The target is the toxin MazF.

Target sequence: MNRGELWTVSGGIYAQKPRPALIIQDDLFEASESVTLLPLTSHLTDAPLLRITVEPRSLNGLSHVSQIMVDKLTTVRRVNVGSRMGRVDSETMVAVEQSLAVFLGLAS

Starting antibody Fv, numbered sequentially along each chain (H: heavy, L: light, target residues unprefixed): VH: QVQLVQSGAEVKKPGASVKVSCKAFGYTSTDDLAHWVRQAPGQGLEWVGWIDLYDSDTKYAQKFQGRVTMTRDTSISTAYMELSRLRSDDTAVYYCAREQTSTSTSGMDVWGQGTMVTVSS VL: DIQMTQSPSSVSASVGDRVTIACRASQDIYTNLNWYQQRPGKAPQLLIYAASRLASGVPSRFSGSGSGTDFTLTINSLQPEDFATYYCQQYYSQFETFGGGTKLEIK

This is the structural model for those sequences.
Amino acid sequence: MNRGELWTVSGGIYAQKPRPALIIQDDLFEASESVTLLPLTSHLTDAPLLRITVEPRSLNGLSHVSQIMVDKLTTVRRVNVGSRMGRVDSETMVAVEQSLAVFLGLAS
Amino acid sequence: QVQLVQSGAEVKKPGASVKVSCKAFGYTSTDDLAHWVRQAPGQGLEWVGWIDLYDSDTKYAQKFQGRVTMTRDTSISTAYMELSRLRSDDTAVYYCAREQTSTSTSGMDVWGQGTMVTVSS
Amino acid sequence: DIQMTQSPSSVSASVGDRVTIACRASQDIYTNLNWYQQRPGKAPQLLIYAASRLASGVPSRFSGSGSGTDFTLTINSLQPEDFATYYCQQYYSQFETFGGGTKLEIK
Repeated sequence: MNRGELWTVSGGIYAQKPRPALIIQDDLFEASESVTLLPLTSHLTDAPLLRITVEPRSLNGLSHVSQIMVDKLTTVRRVNVGSRMGRVDSETMVAVEQSLAVFLGLAS
Repeated sequence: QVQLVQSGAEVKKPGASVKVSCKAFGYTSTDDLAHWVRQAPGQGLEWVGWIDLYDSDTKYAQKFQGRVTMTRDTSISTAYMELSRLRSDDTAVYYCAREQTSTSTSGMDVWGQGTMVTVSS
Repeated sequence: DIQMTQSPSSVSASVGDRVTIACRASQDIYTNLNWYQQRPGKAPQLLIYAASRLASGVPSRFSGSGSGTDFTLTINSLQPEDFATYYCQQYYSQFETFGGGTKLEIK
């Protein structure tokens, strides 16, 4: 489980049906019992600072257009992380990191 | 600008294995998907599978499960496909193709020249 | 596996004609469909991705449309280089599949 990968997540803040989530914690913390991630939604909203649109492709394993919810940074138990779907491309990761830095007040 | 060059044609007997190589030249990313697609003579395209060049994750079409192995050597920018227990209906041109991660394009946008594999007794 | 059915299997046309090629999926694949062109003796080339988006360097006489199960590739004002075989390909499931192809021939 590495930074930039998409995994299914269930329980906790999610409904019983698994949902895609982006692993955002650094790989130095891969042994942690908790996983910090950004959930994805297929309910598209025009909020460019808080929503990063990802088109489905073989690389990411998404079935339809989704948005990474930058303002929903969440930590879940590792047991609630299901299976690996894929990973996001480099340009998407840069956009997520920039938006996350703005959202968390780290881009001054 | 990216070019994929595949290994040369091969003739094999039933029951043997073949390993086809695909080397990338020019501007490339080591984190692309490398797809393999085959085409029997006079027939259409058939997806064999892909390997993620970043972490070696693979997806194989169900008909090839247990007979195909895809690997890569990032130090020489080369992807490999090995097909075992060959039979006559495996006779085809085998293409490698890249799905590049540097673009938002969702398809196989760079293709090798193809490698003819002939299986005959 | 998701089966992709192309029609017609072949079509004859003249330079300057407008041609439409159909692709049908066995289940809803949303817009997760690519089109490829293969000229005789050559490797395939990506033409359309995400059902309707032109790949880099593809002329605007090519267009794709559709969603769900029914997809269309349209070629306006055929040129000599467009006589080729066209394949649709789904990437909705982890087991990608091609259609059977449509051969476009000179009348």

All structures and binding effects described here are predicted, and none has been measured.

The first variant is L:R53Q, in CDR-L2, where the arginine forms a salt bridge with target E55. The swap is predicted to impair binding. Glutamine makes no steady target contact, and although several heavy-chain contacts also shift, the lost charge pair is the likely cause. The starting design remains the template.

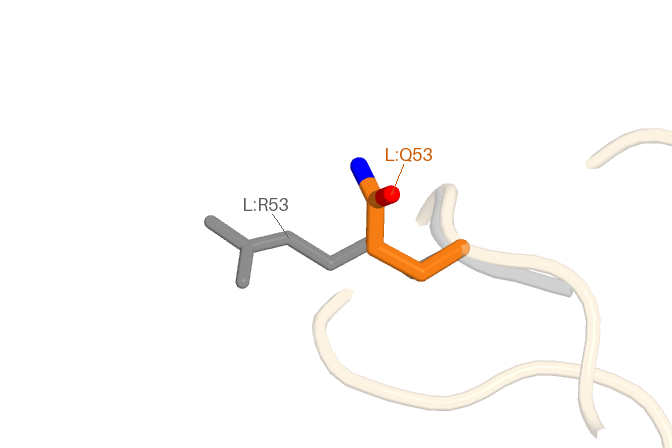
L:R53Q with the old binder laid onto the new pose, old side chain gray and new orange; target residues, blue in close-ups, are too distant to appear here. The close-ups each come from a single predicted structure, whose polar contacts are dashed; the text counts only contacts that most of the models share.

H:D52Q replaces a CDR-H2 aspartate that is salt-bridged to target R87. It is strongly disfavored by the calculation. The antibody can no longer be placed reliably on MazF, which suggests that a longer, neutral amide cannot stand in for the carboxylate beside this arginine.

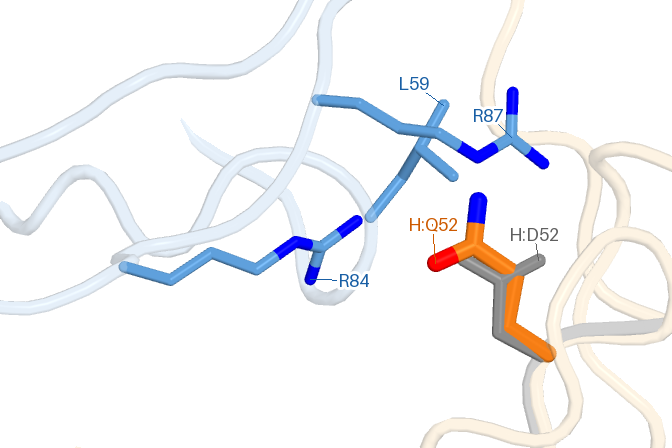
H:D52Q laid onto the template's pose, with target L59, R84 and R87.

In the same loop, H:Y54Q changes a tyrosine that lies against target R87. The variant scores about level with the template and is not kept. Glutamine still rests on R87 and adds a hydrogen bond to it, so the aromatic ring appears dispensable.

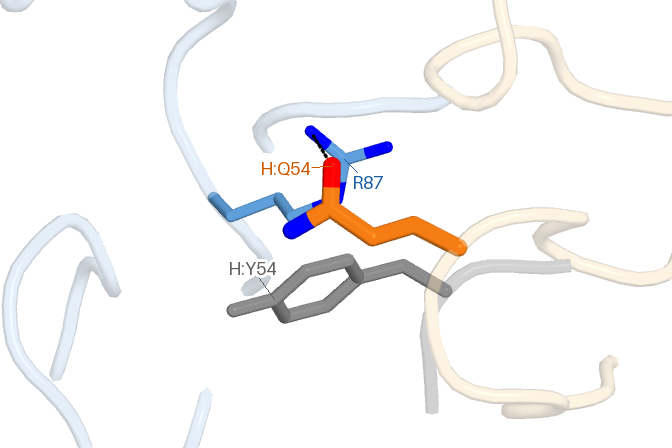
H:Y54Q beside target R87.

H:H35T + H:Y54W pairs a swap at a histidine that grazes target S58 with a larger ring at the tyrosine on R87. The combination is computed to be highly unfavorable, and no dependable binding pose emerges. Tryptophan may be too bulky, or the histidine may support the surrounding loops; the two effects cannot be separated.

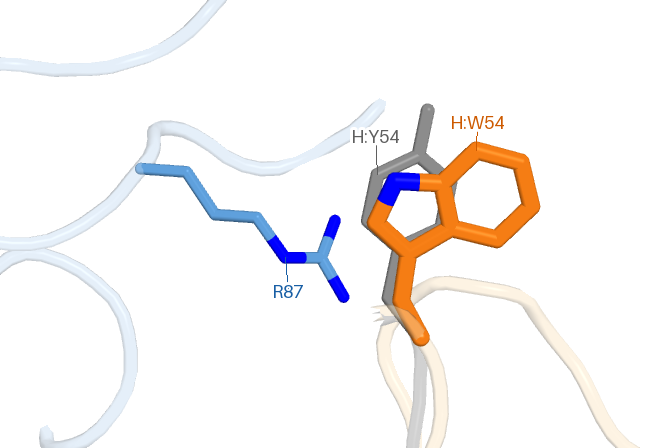
H:Y54W beside target R87.

H:Y54W + L:N32W combines the same tryptophan by R87 with another in CDR-L1, where asparagine contacts target P56 and hydrogen-bonds to the S63 backbone. This variant scores far below the template, with its placement uncertain. Crowding at the small asparagine's site is plausible. H:Y54W is also suspect, being common to two poor variants, but it is never tested alone.

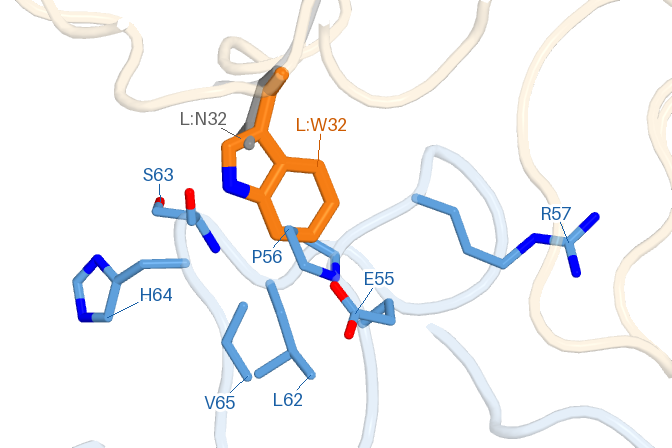
L:N32W laid onto the template's pose, with target E55 to R57 and L62 to V65.

H:W50Y + H:S102Y alters two residues with only marginal contacts, the CDR-H2 tryptophan near target S58 and the CDR-H3 serine near E91. The modelled interface deteriorates sharply, leaving no trustworthy pose. Such faint contacts do not explain the result, though either swap might disturb the shape of the loops.

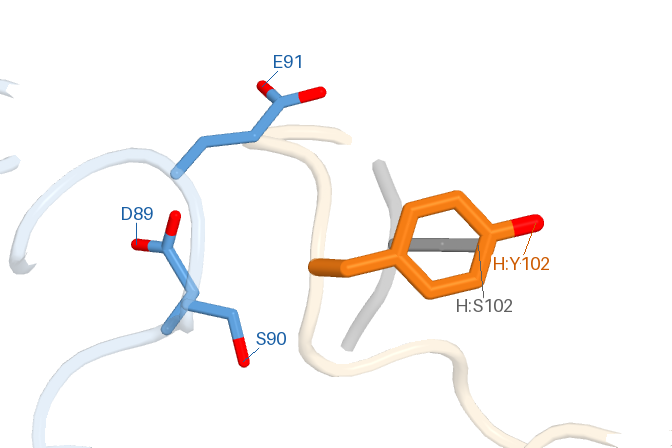
H:S102Y with target D89, S90 and E91.

L:Y30S shortens a CDR-L1 side chain that leans on target H64. The swap is predicted to improve binding and joins the template. Serine only brushes S63 and H64, so no new contact accounts for the gain. The large ring may have been awkward to accommodate there.

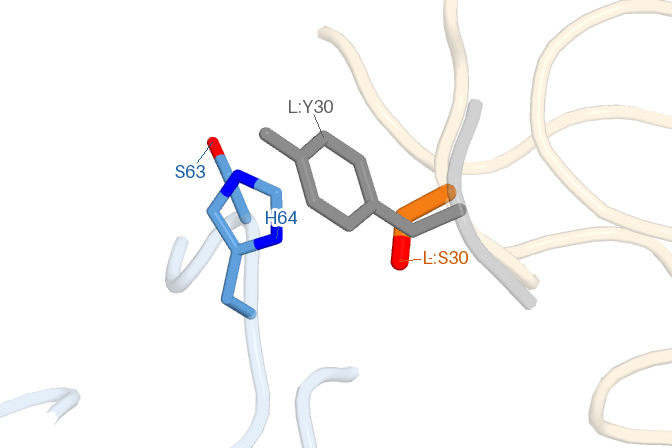
L:Y30S with target S63 and H64.

H:T105S + L:E96Q changes a CDR-H3 threonine whose backbone hydrogen-bonds to target R57 and a CDR-L3 glutamate that hydrogen-bonds to S58. The pair is disfavored by the calculation. Both bonds survive, but packing is lost between H:T101 and L59, L:N32 and P56, and L:Y91 and R57. A looser fit around this target loop may be responsible, though neither swap can be singled out.

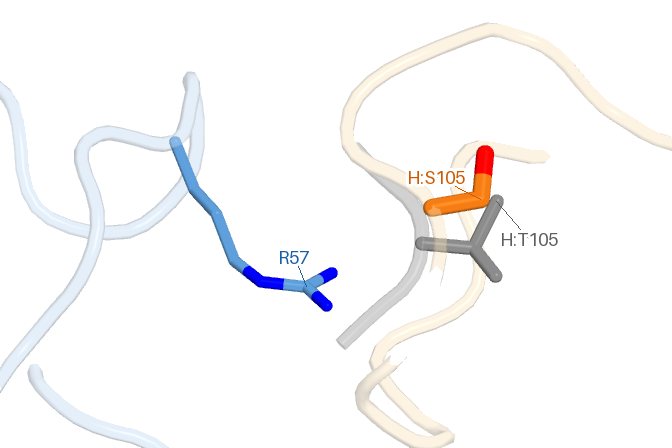
H:T105S beside target R57.

L:E96S changes only the glutamate bonded to target S58. It is predicted to impair binding severely, and the complex has no well-defined arrangement. Serine is probably too short to reach S58 as glutamate and glutamine do, and the missing negative charge may matter too.

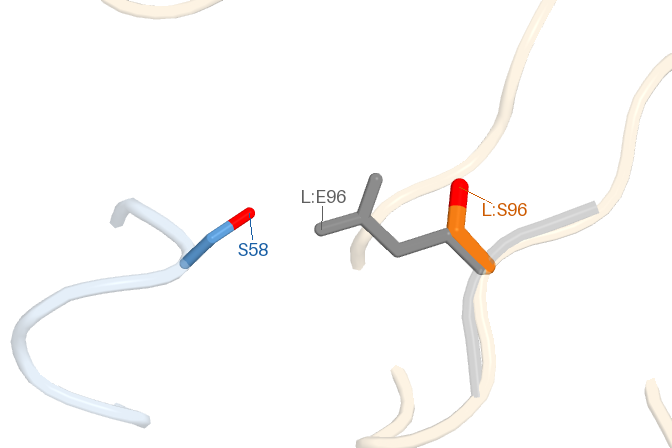
L:E96S laid onto the template's pose, with target S58.

H:Q100G removes the side chain of a CDR-H3 residue whose backbone hydrogen-bonds to target R57. The variant scores above the template and replaces it. Glycine hardly contacts R57, and the backbone bond from H:T105 to R57 also goes. In CDR-H1, H:T30 takes over a backbone bond to R87 from H:D31, which now rests against D89. Glycine's flexibility may let the heavy-chain loops settle with less strain.

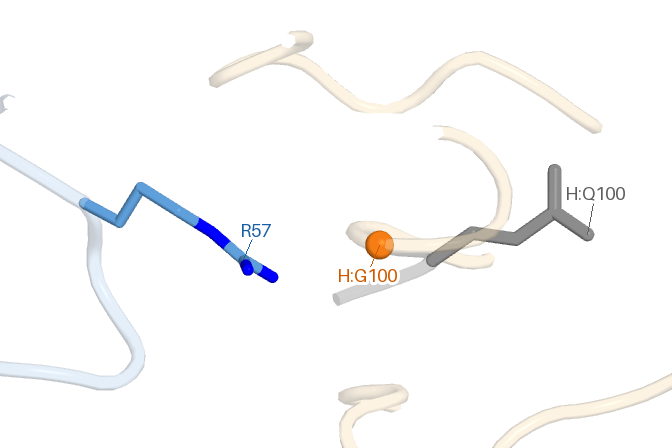
H:Q100G beside target R57.

H:T105V exchanges a hydroxyl for a methyl on a residue that now only skims target R57. The swap is computed to be unfavorable. Valine regains the backbone bond to R57, so the contacts do not explain the loss; this loop position may prefer a polar side chain.

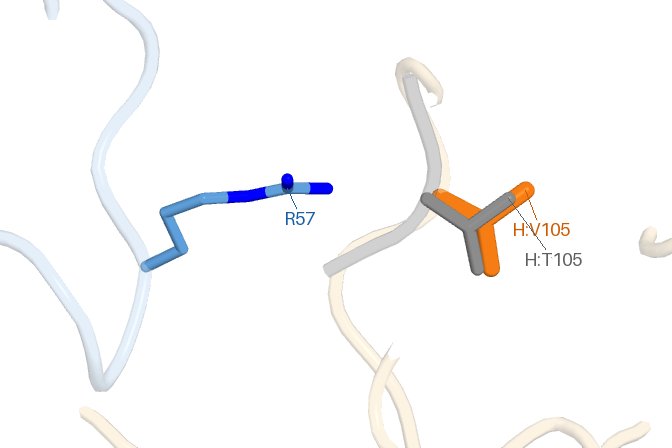
H:T105V beside target R57.

H:Y54K + H:S104K puts lysines in place of the tyrosine on target R87 and a CDR-H3 serine with no steady partner. The modelled interface improves, and both swaps enter the template. H:K54 lies along R87 despite their like charges, while H:K104 just reaches E91. Attraction to that glutamate may help, as may a flexible chain at H:54, but neither lysine is tested alone.

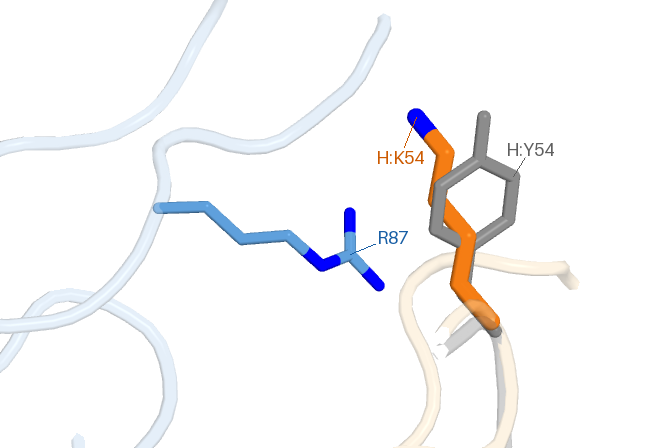
H:Y54K beside target R87.

In H:D31Y + L:S30Q, the outgoing CDR-H1 aspartate has a salt bridge to target R87, packing against D89 and S90, and hydrogen bonds to S90; the serine lightly touches S63 and H64. The variant scores below the template. Tyrosine holds no steady contact, and H:T30 loses its bond to R87, while glutamine gains packing on target H64. Loss of the aspartate's polar network is the likelier cause, though it is not isolated.

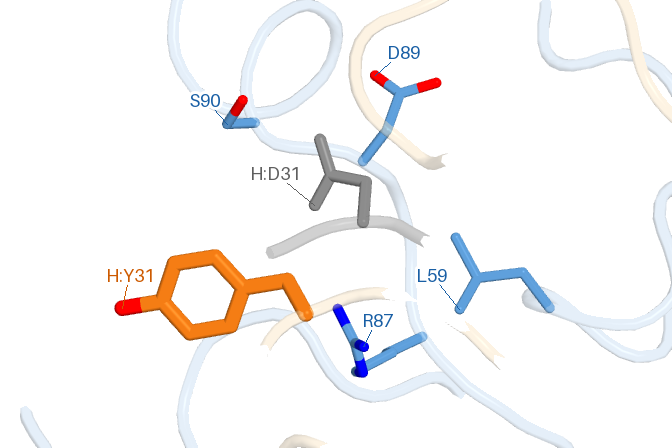
H:D31Y with target L59, R87, D89 and S90.

H:W50L + H:D55R changes two CDR-H2 residues, the tryptophan at the edge of target S58 and an aspartate that pairs with R84 while sitting near E5. The calculation strongly disfavors the variant. Leucine stays marginal. Arginine gains a salt bridge to E5 and a hydrogen bond to N2, but brings positive charge close to R84 and R87. Repulsion and the lost R84 bridge may outweigh those gains, and removing the tryptophan could also contribute.

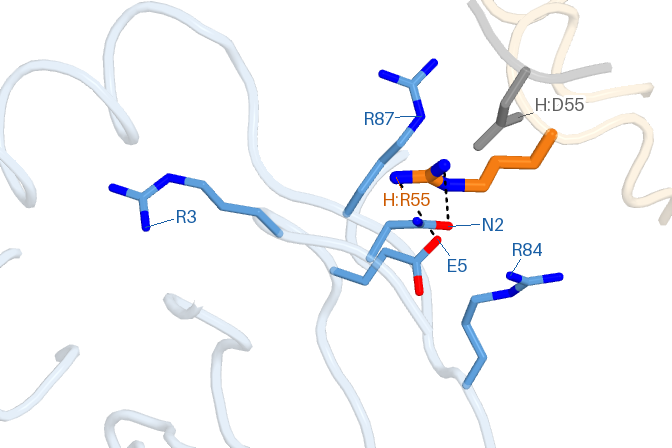
H:D55R with target N2, R3, E5, R84 and R87.

H:E99D shortens a CDR-H3 acid that hydrogen-bonds to the side chain and backbone of target S58. Predicted binding is essentially unchanged, and the template keeps glutamate. Aspartate holds the side-chain bond and trades the backbone bond for a salt bridge to R57, apparently an even exchange.

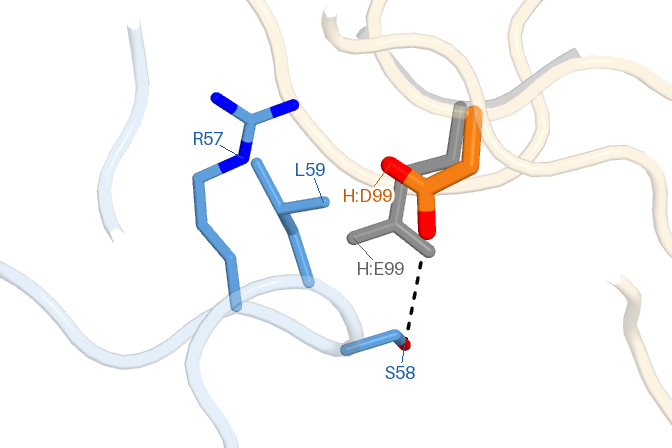
H:E99D with target R57, S58 and L59.

L:Y91L + L:Y92S removes two CDR-L3 rings, the first lying against target P56 and R57 and the second against S63. The modelled interface deteriorates. Leucine retains only R57, serine scarcely reaches S63, and L:N32 also loses its contact with P56. The smaller side chains probably cover this surface less well.

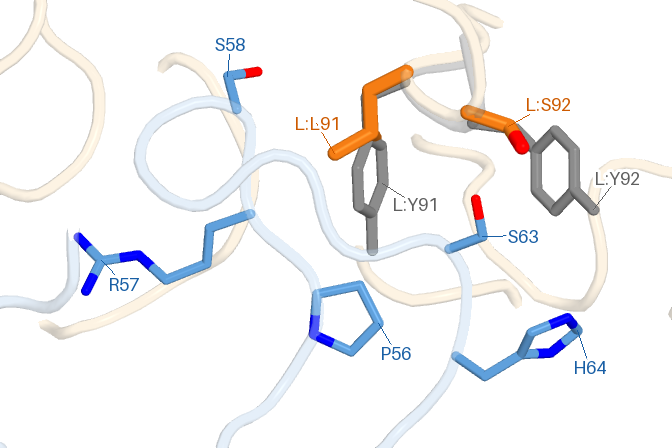
L:Y91L + L:Y92S with target P56, R57, S58, S63 and H64.

H:S106W enlarges a CDR-H3 serine that is in glancing contact with target P56 and R57. It is predicted to impair binding. Tryptophan packs against E55 and R57, but H:E99 loses its bond to the S58 backbone and L:Y91 comes away from P56. The added bulk seems to displace more useful interactions.

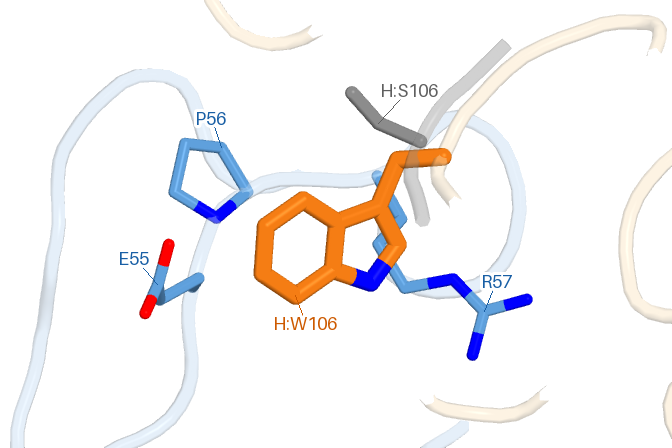
H:S106W with target E55, P56 and R57.

The best design carries L:Y30S + H:Q100G + H:Y54K + H:S104K. It scores far above the starting antibody, and its interface is modelled with confidence.

Final sequence: VH: QVQLVQSGAEVKKPGASVKVSCKAFGYTSTDDLAHWVRQAPGQGLEWVGWIDLKDSDTKYAQKFQGRVTMTRDTSISTAYMELSRLRSDDTAVYYCAREGTSTKTSGMDVWGQGTMVTVSS VL: DIQMTQSPSSVSASVGDRVTIACRASQDISTNLNWYQQRPGKAPQLLIYAASRLASGVPSRFSGSGSGTDFTLTINSLQPEDFATYYCQQYYSQFETFGGGTKLEIK

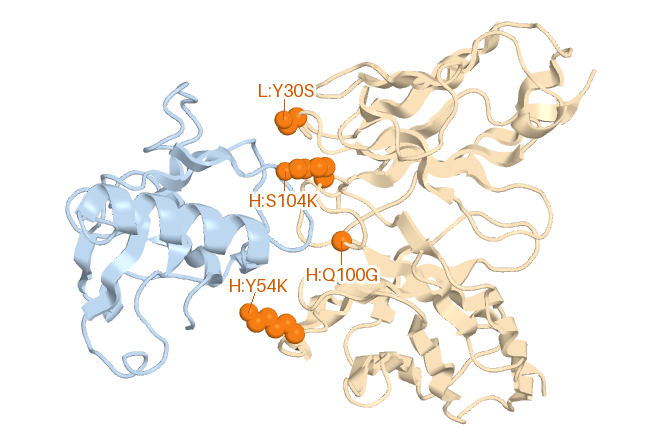
The whole final complex, with MazF pale blue, the antibody pale orange and side chains that differ from the start as orange spheres.

The predictions favor a binder that meets target R84 and R87 with acidic side chains. H:D31 and H:D52 pair with R87, and H:D55 and H:D57 with R84. The evidence is clearest for H:D52, the only one changed alone. Target E55 calls for the opposite charge, supplied by L:R53.

Along target P56 to S63, the calculation favors hydrogen-bond acceptors that reach S58, namely glutamate at L:96 and either acid at H:99. It also favors keeping the compact, polar L:N32 and the aromatic pair L:Y91 and L:Y92, although these are changed only in double swaps. Small residues suit L:30 and H:100. H:54 needs no ring, and lysine there is favored together with lysine at H:104.

The predictions argue against neutralizing or reversing the paired charges, cutting L:96 back to serine, or placing valine at H:105. They also discourage adding large aromatics around the interface, since every variant that introduces a tryptophan or tyrosine scores below its template, even when the new ring makes contacts of its own.